Mutating a minibinder against a PepSY-like domain protein

The target is a beta-lactamase-inhibitor-like PepSY-like domain-containing protein, possibly one domain of a longer chain. Its site has two parts: a patch made largely of loops, and a stretch of beta strands with neighbouring loops.

Target sequence: MKRSVLFFLLLISFSGYSQTTINNYKYVLVPEKFSFLKEVNQYGLNTLTKALLEEKGFTVYFDNTQLPAEIATNKCRALNFELLQRKSMFTTNLTLLLKDCQGNVIFKGKEGKSREKEFETSYNEALREAFKSLNEVQYVYSEIPAPPAVATPVAVPATAAVNEPVSSTATAVPAAQVTGTLYAQPTANGYQLIDTAPKIVLTLLKTSVPDYFIAGNGAAQGIVLKKNENWFFEYYQNDKLVSEKLAIKF

The binder has 66 residues, forming two helices joined by a loop.

Starting sequence: DIIEYLIVKQHEEQEALKKRYQELVNGDGVTDKEVKELYKEYEQESDKKRVEFVKKIGEALKLLNQ

The two are predicted to dock like this:
């Protein structure tokens, strides 16, 4: 009976350590370069990370600096910041992690997103968005004895609601068939496409952009453009896109 | 004029998509699976923008022929 109670108390003690929070840490170490980027402080992200963590109330150091004696004598007194990227053509997606000295995840933020086109703006916005879930959690440093350097791994069952990105589907009318080889004859402002009859099939007007021509044949007006090494005449007929592959010899 | 503006804008948008694709696939630690998914997304978005562009061109040409 007493031994069973003692084992139960020991298990509770380990469970107590497995419930450590960000409140048990004063210090955060930030890498000088994030793993998915090529350069130190690329897009200013590492300096922004430091500033955002300091706003939360942490004392922050870059991991490439000489650390204060308090951390140097016990590295387990600091959290390690990690930034994860999920790659997408549509959004910049960043998730922050705060890990202990054993690599256990003490905090995992919700994914922050940005739809900005410019990389620097996009990454900075996504990082700020990623910090919102950390900012929602109350942080009050609570001084407790530092964990042993060789602590048992902490298993924290965390269930986070993850918003899956909505896939967008673009629908295009299938490419039309080739009707034969067309020969491009130069004109003052572009080309005339002539078949073997000979007959003028299409008139092309050049633009300031190579491989883009304003095109027409009296029945249809649109654009002739190069797509995947092939030429296409694309126009709208009855509010539907028509795409006709052309075999053009310049 | 509006036609030339639309053509230049479409070219710039296509170049921006290409640049983003290249930056993402040339990043550190990129897997083959990620490259394949990024290319699929790139191709779909590029085609969507082309369809929208041709629609705008067709509308503008109709107005100019009135």
């Amino acid at each position: 009976m007493k031994r069973s109670v003692l084992f139960f108390l020991l298990l509770i003690s380990f469970s107590g350590y497995s419930q450590t929070t960000i409140n048990n840490y004063k210090y955060v170490l930030v890498p000088e370069k994030f793993s998915f980027l090529k350069e130190v402080n690329q897009y200013g992200l590492n300096t922004l990370t430091k500033a955002l963590l300091e706003e939360k109330g942490f004392t922050v150091y870059f991991d490439n600096t000489q650390l204060p004696a308090e951390i140097a004598t016990n590295k387990c007194r600091a959290l390690n910041f990690e930034l994860l990227q999920r790659k997408s053509m549509f959004t910049t997606n960043l998730t922050l992690l705060l890990k202990d000295c054993q690599g256990n995840v003490i905090f995992k933020g919700k994914e922050g997103k940005s739809r900005e086109k410019e990389f620097e703006t996009s990454y900075n916005e996504a990082l700020r968005e990623a910090f919102k879930s950390l900012n929602e959690v109350q942080y009050v440093y609570s001084e407790i004895p530092a964990p042993p350097a060789v602590a048992t791994p902490v298993a924290v069952p965390a269930t986070a609601a993850v918003n899956e990105p909505v896939s967008s589907t673009a629908t295009a009318v299938p490419a039309a068939q080739v009707t034969g080889t067309l020969y491009a004859q130069p004109t003052a402002n572009g080309y005339q496409l002539i078949d073997t009859a000979p007959k003028i099939v299409l008139t092309l007007l050049k633009t300031s952009v190579p491989d883009y021509f304003i095109a027409g044949n009296g029945a249809a007006q649109g654009i002739v453009l190069k797509k995947n090494e092939n030429w296409f005449f694309e126009y709208y007929q009855n509010d539907k896109l028509v795409s006709e592959k052309l075999a053009i010899k310049f | 004029d509006i036609i030339e503006y639309l053509i230049v804008k479409q070219h710039e948008e296509q170049e921006a998509l290409k640049k983003r694709y290249q930056e993402l696939v040339n990043g550190d630690g990129v897997t083959d699976k990620e490259v394949k998914e990024l290319y699929k997304e790139y191709e779909q978005e590029s085609d969507k923008k082309r369809v929208e562009f041709v629609k705008k061109i067709g509308e503008a040409l109709k107005l100019l022929n009135q």

Plausible as they may be, all the structures and binding effects here are computed, not measured.

At the start, the middle of the binder's chain meets target Lys87 to Phe90 and Phe119, while its ends meet the strand region around target Ile214, Ile223 and Tyr236. Each mutant is made from the best design so far, initially the starting design.

The first mutant combines H11L and L38D. Binder His11, in the first helix, rests on target Val209, and Leu38, in the second, lies against target Lys87 and Ser88. The pair yields a binder predicted to grip far less firmly than the starting design, and is dropped. No reliable bound arrangement emerges. Aspartate may be too short and polar to replace leucine's packing, even beside a lysine, but either mutation could be responsible.

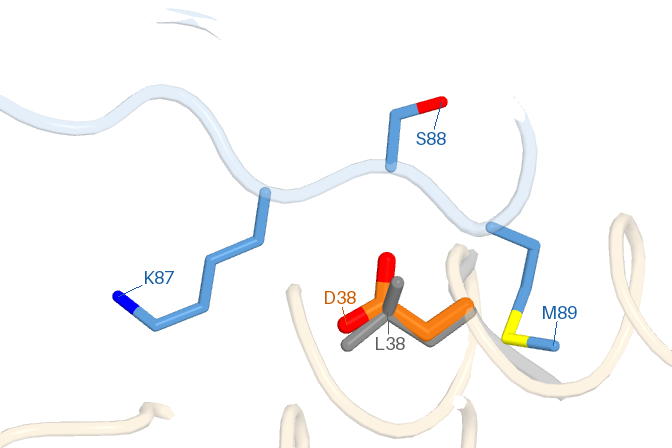
L38D beside target Lys87, Ser88 and Met89, with the old side chain gray, the new one orange and target residues blue. Dashes in these pictures mark polar contacts in a single prediction; the discussion ignores those that don't recur across predictions.

Next come L24F and D28F. Binder Leu24, in the first helix, touches target Met89, and Asp28, in the loop, forms a salt bridge with target Lys33. This mutant is predicted to engage less strongly than the starting design, which stays. Its placement is uncertain, so crowding by the rings and loss of the salt bridge are only possible explanations.

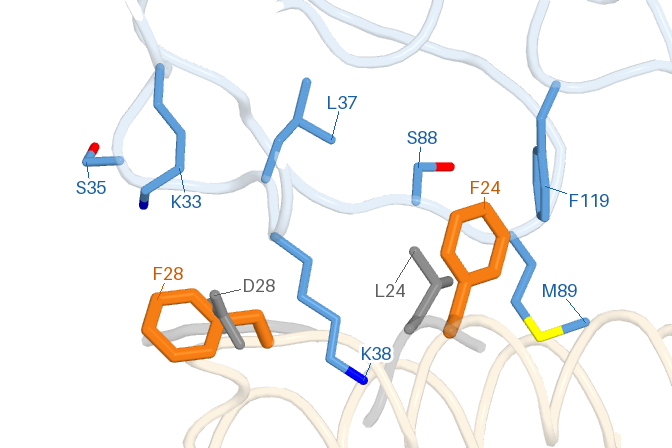
L24F and D28F with target Lys33, Leu37, Met89 and Phe119.

N26D changes a first-helix asparagine whose backbone hydrogen-bonds to target Lys38, and G58N changes a second-helix glycine with no lasting contact. In the predictions, the pair appears to boost binding, and both are carried forward. Binder Asn58 now lies against target Tyr236, while Asp26 only grazes target Lys87. The binder shifts: its Val25 reaches target Met89 and its Asp32 reaches target Tyr43 and Phe119, while its Arg20 releases target Ser88 and Met89. The gain could come from filling the space beside the tyrosine, from the shift, or both.

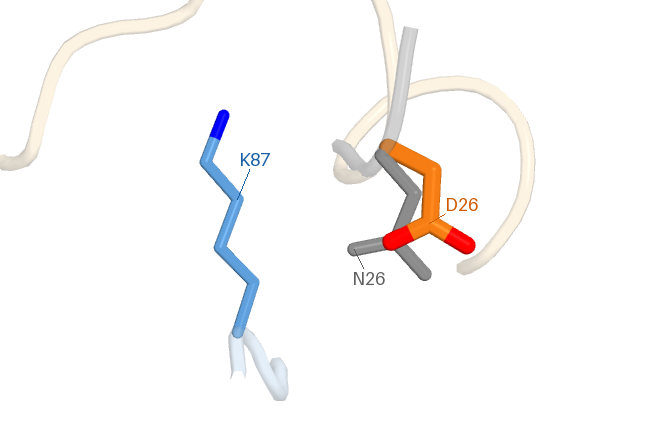
N26D beside target Lys87.

G29V alters a loop glycine without a steady partner, and L61F alters a second-helix leucine touching target Gln221. Predicted binding is up against the best design so far, and both are kept. Binder Phe61 spreads across target Ile214, Gln221 and Gly222, while Val29 has no steady partner in this model. Binder Gln22 and Tyr39 also gain contacts, with target Ser88 and Lys117 respectively. A broad ring plausibly covers the strands better, though valine may contribute by stiffening the loop.

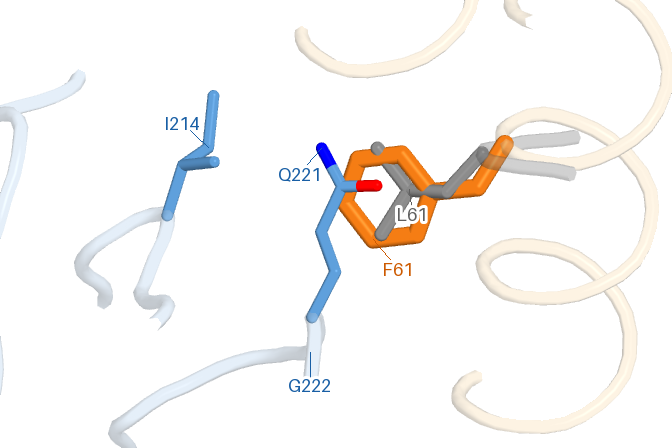
L61F with target Ile214, Gln221 and Gly222.

V30I changes a loop valine that brushes target Lys87, and F61T replaces the ring lying across target Ile214, Gln221 and Gly222. They yield a binder expected to grip far less firmly than the best design so far, and are discarded. No dependable placement is found. Small, polar threonine probably cannot cover the same surface, although the isoleucine's effect is not separated out.

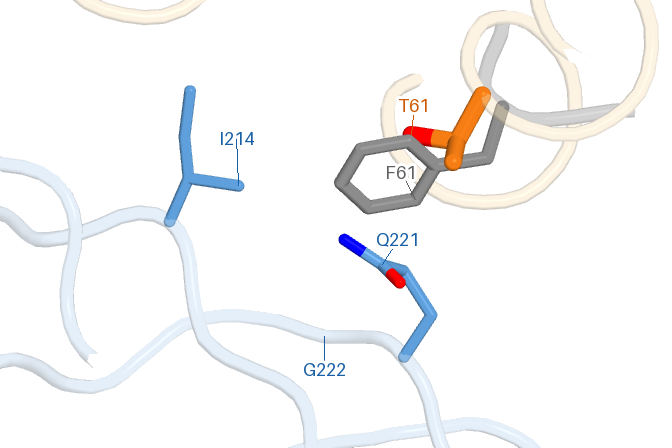
F61T with target Ile214, Gln221 and Gly222.

V8M and Q22N both fall in the first helix. Binder Val8 skims target Ser208 and Val209, while Gln22 touches target Ser88 and hydrogen-bonds to the backbone of target Met89. The mutant is predicted to engage about as strongly as the best design so far, and is not adopted. Binder Met8 remains peripheral, and Asn22 keeps the hydrogen bond while trading target Ser88 for Phe90. The backbone of binder Val30 also bonds to target Lys87. The shorter amide seems to do much the same job.

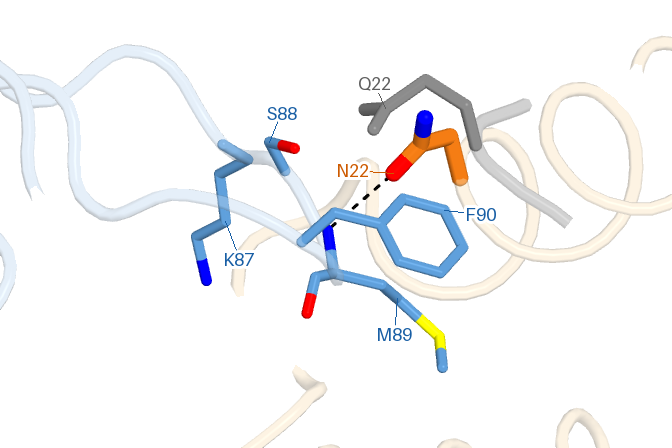
Q22N beside the target loop from Lys87 to Phe90.

I7V trims a first-helix isoleucine nestled against target Thr207, Val209 and Tyr212, and Y42W enlarges a second-helix tyrosine on target Met89 and Phe90. As modelled, the pair appears to be neutral, and neither is kept. Both new side chains retain the old partners, suggesting some tolerance of size when the chemical character is preserved.

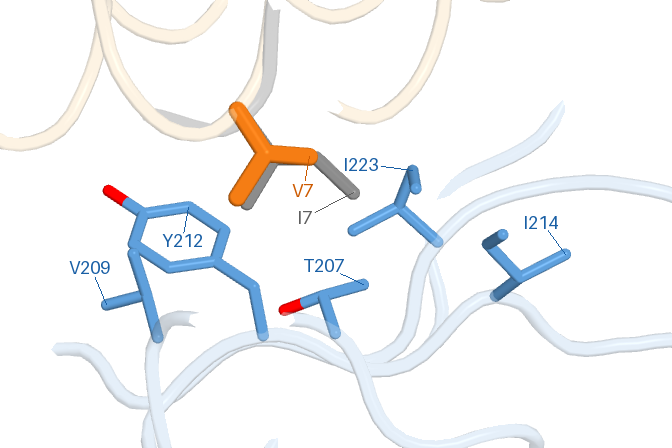
I7V among target Thr207, Val209 and Tyr212.

Y21K and V25G change first-helix residues: Tyr21 touches target Met89, and Val25 lies along target Lys87, Ser88 and Met89. Predicted binding is sharply down against the best design so far, which stands. The mutant cannot be placed with confidence. Adding a charge and removing a side chain probably strips the methionine of nonpolar cover, and glycine may also weaken the helix.

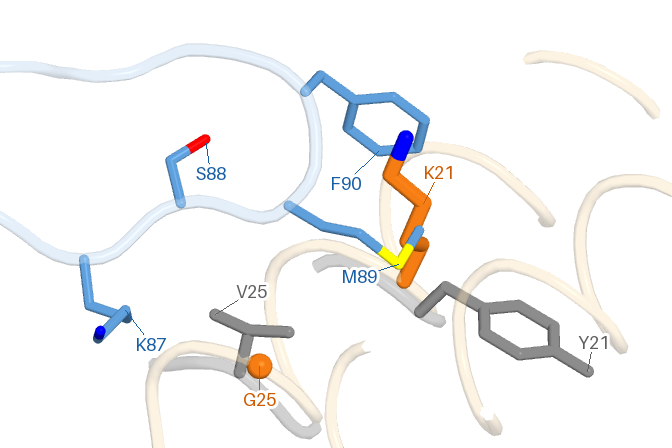
Y21K and V25G with target Lys87, Ser88, Met89 and Phe90.

E4K and K55E reverse a charge in each helix. Binder Glu4 touches target Thr207 and hydrogen-bonds to the side chain and backbone of target Ser208, while binder Lys55 leans on target Tyr236. The reversals yield a binder predicted to grip far less firmly than the best design so far, and are dropped. No trustworthy complex emerges. Lysine cannot accept hydrogen bonds as glutamate does, a likely cost, though K55E may also matter.

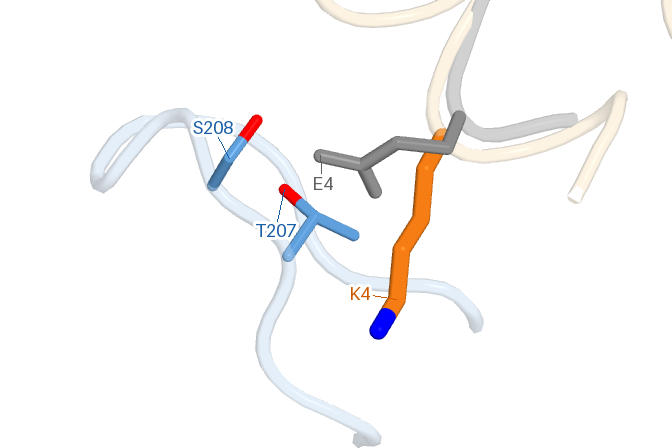
E4K beside target Thr207 and Ser208.

I3N replaces a first-helix isoleucine resting on target Ile214, and E4D shortens the glutamate that bonds to target Ser208. This mutant is expected to engage much less strongly than the best design so far, and is set aside. Its position on the target is unresolved. Asparagine is a poor partner for isoleucine, and aspartate may fall short of the serine, but the two effects cannot be told apart.

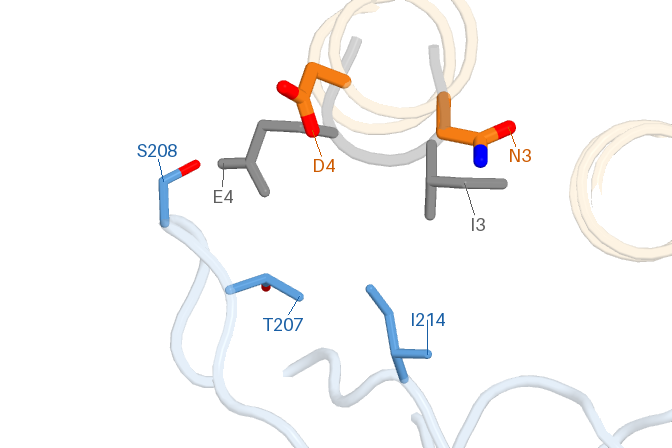
I3N and E4D with target Thr207, Ser208 and Ile214.

V8P and E43P put a proline in each helix. Binder Val8 lightly touches target Ser208 and Val209, and Glu43 forms a salt bridge with target Lys117. In the predictions, the pair appears to compromise binding severely, and is rejected. There is no convincing bound model. Proline lacks the backbone hydrogen that helices use for bonding, so damage to the fold may matter more than the salt bridge.

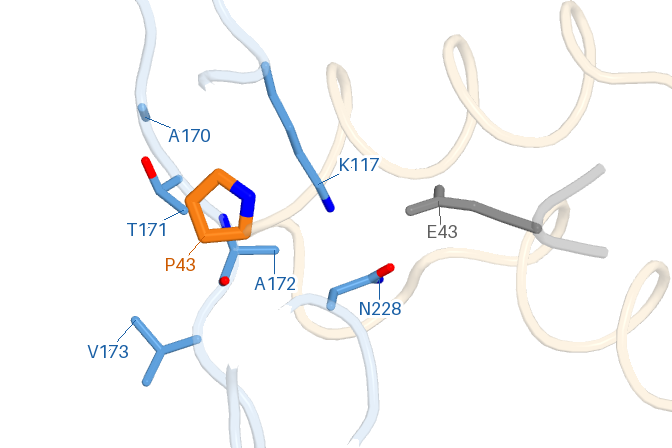
E43P with target Lys117, Ala170 to Val173, and Asn228.

Q22E puts a charge on the glutamine that meets target Ser88 and the Met89 backbone, and K49L replaces a second-helix lysine with no regular target contact. Predicted binding is down against the best design so far, so neither is kept. Binder Glu22 hydrogen-bonds to both old partners and touches target Phe90, Leu49 stays clear of the target, and the Val30 backbone bonds to target Lys87. These contacts do not explain the decline.

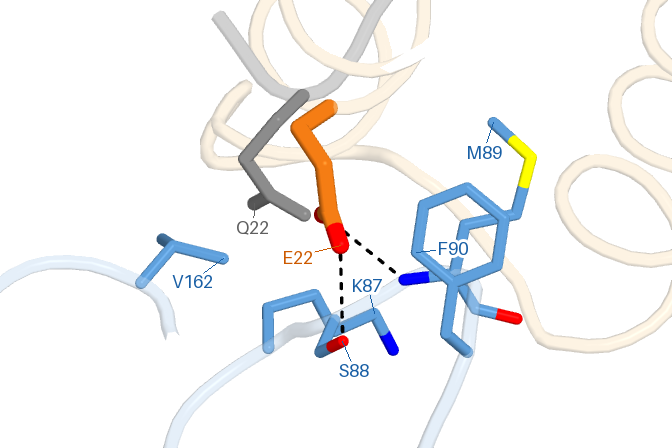
Q22E with target Lys87 to Phe90 and Val162.

I57R and K62E sit in the second helix, where Ile57 contacts target Ile223 and Lys62 pairs with target Asp239. They yield a binder computed to grip far less firmly than the best design so far, and are discarded. No reliable placement remains. Plausibly, arginine brings charge into a nonpolar contact while glutamate turns an attraction into a repulsion.

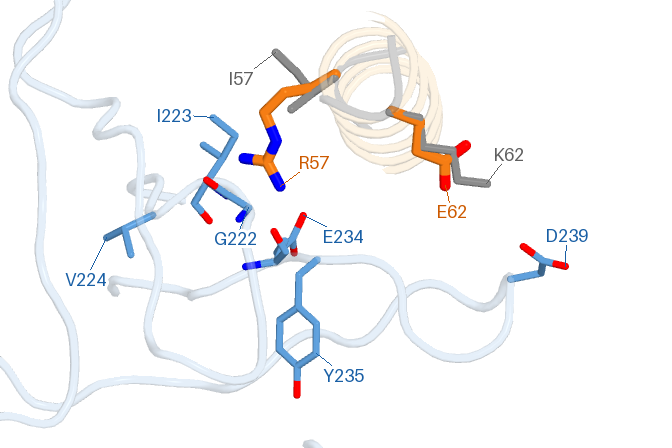
I57R and K62E with target Ile223, Glu234 and Asp239.

Y21F removes the hydroxyl from the tyrosine on target Met89, and D28L replaces a loop aspartate that by now only brushes target Lys87. The mutant is predicted to engage more strongly than the best design so far, and both mutations are carried forward. Binder Phe21 stays on the methionine, and Leu28 settles against the lysine. The binder shifts, bringing its Leu17 onto target Phe90 and its Arg20 back to target Met89, while its Lys18 and Gln22 lose contacts with that loop. Leucine may suit the lysine's hydrocarbon stem, but neither mutation can take sole credit.

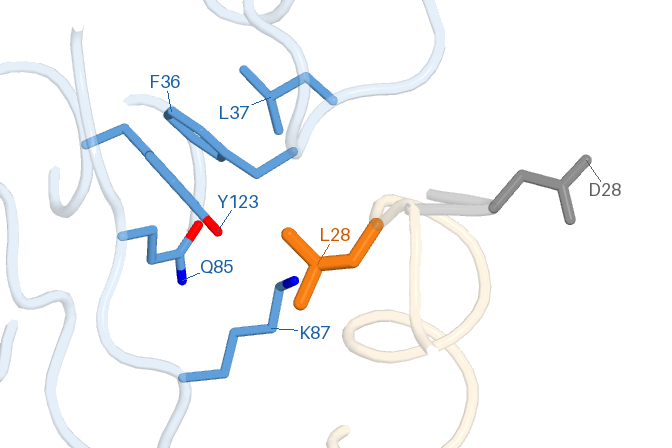
D28L among target Phe36, Leu37, Gln85, Lys87 and Tyr123.

K36E and D47E are in the second helix, where Lys36 has no steady partner and Asp47 forms a salt bridge with target Lys227. As modelled, the pair appears to compromise binding, and is dropped. Binder Glu47 keeps the bridge, and Glu36 touches target Phe119. The binder moves again, its Leu17 and Arg20 giving up contacts with target Phe90 and Met89 as its Lys18, Gln22 and Val25 gain them. This partial reversal of the previous shift may account for the loss.

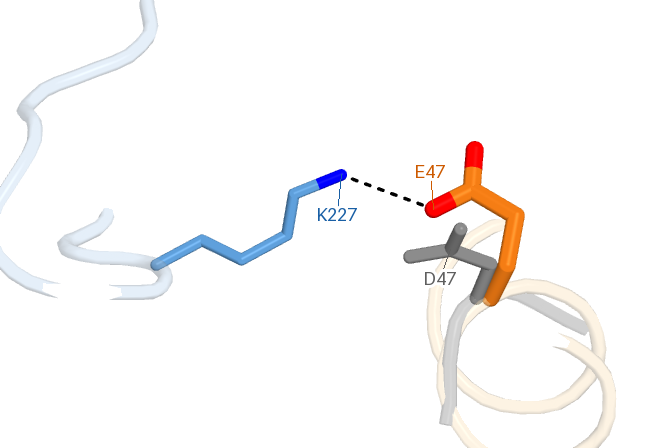
D47E beside target Lys227.

Q10L changes a first-helix glutamine touching target Tyr212, and I57F enlarges the isoleucine on target Ile223. Predicted binding is roughly flat against the best design so far, which is retained. Binder Leu10 makes no lasting contact, and Phe57 meets target Ile214. Meanwhile, binder Phe53 loses target Tyr212, and binder Phe61 loses target Ile214 and Gly222. The new ring seems to redistribute packing without improving it.

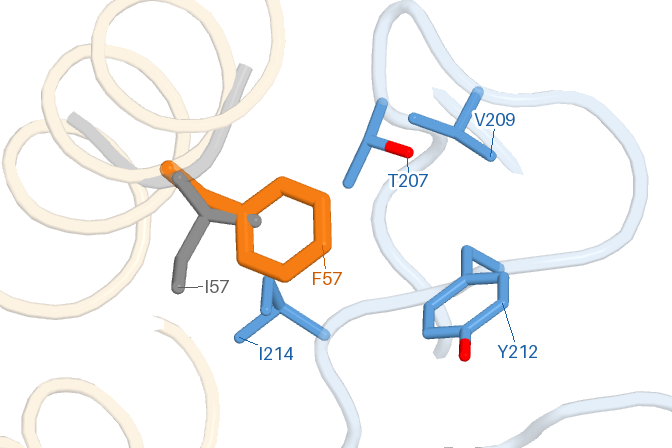
I57F with target Thr207, Val209, Tyr212 and Ile214.

The best design overall carries Y21F, N26D, D28L, G29V, G58N and L61F. It is predicted to bind far better than the start, with a confidently modelled interface.

Final sequence: DIIEYLIVKQHEEQEALKKRFQELVDGLVVTDKEVKELYKEYEQESDKKRVEFVKKINEAFKLLNQ

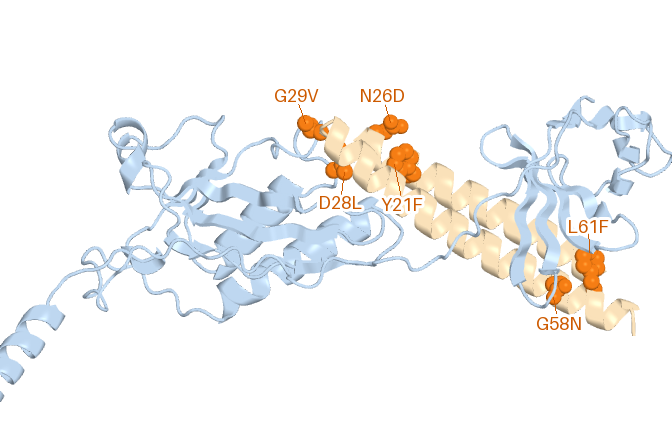
The whole final complex, with the target pale blue, the binder pale orange and side chains that differ from the start as orange spheres.

The predictions favor a binder that covers both parts of the site, though paired mutations make each preference an inference. Around target Met89, Phe90 and Phe119, they favor nonpolar or aromatic side chains at binder positions 17, 21, 24 and 42, with binder Arg20 and Glu41 bonding to the target backbone. Beside target Lys87, they favor aliphatic residues at binder positions 28 to 30 and 38. In the final model, binder Val29 also lies against target Phe36, Leu37 and Lys38.

In the strand region, the predictions favor hydrophobic residues at binder positions 3, 7, 53, 54 and 57, a ring at 61, and a side chain such as asparagine at 58 to meet target Tyr236. The polar anchors to preserve are binder Glu4 with target Ser208, binder Asp47 with target Lys227, and binder Lys62 with target Asp239. The predictions disfavor charged or small polar residues in the nonpolar contacts, charge reversals at the anchors, and new prolines or glycines within the helices.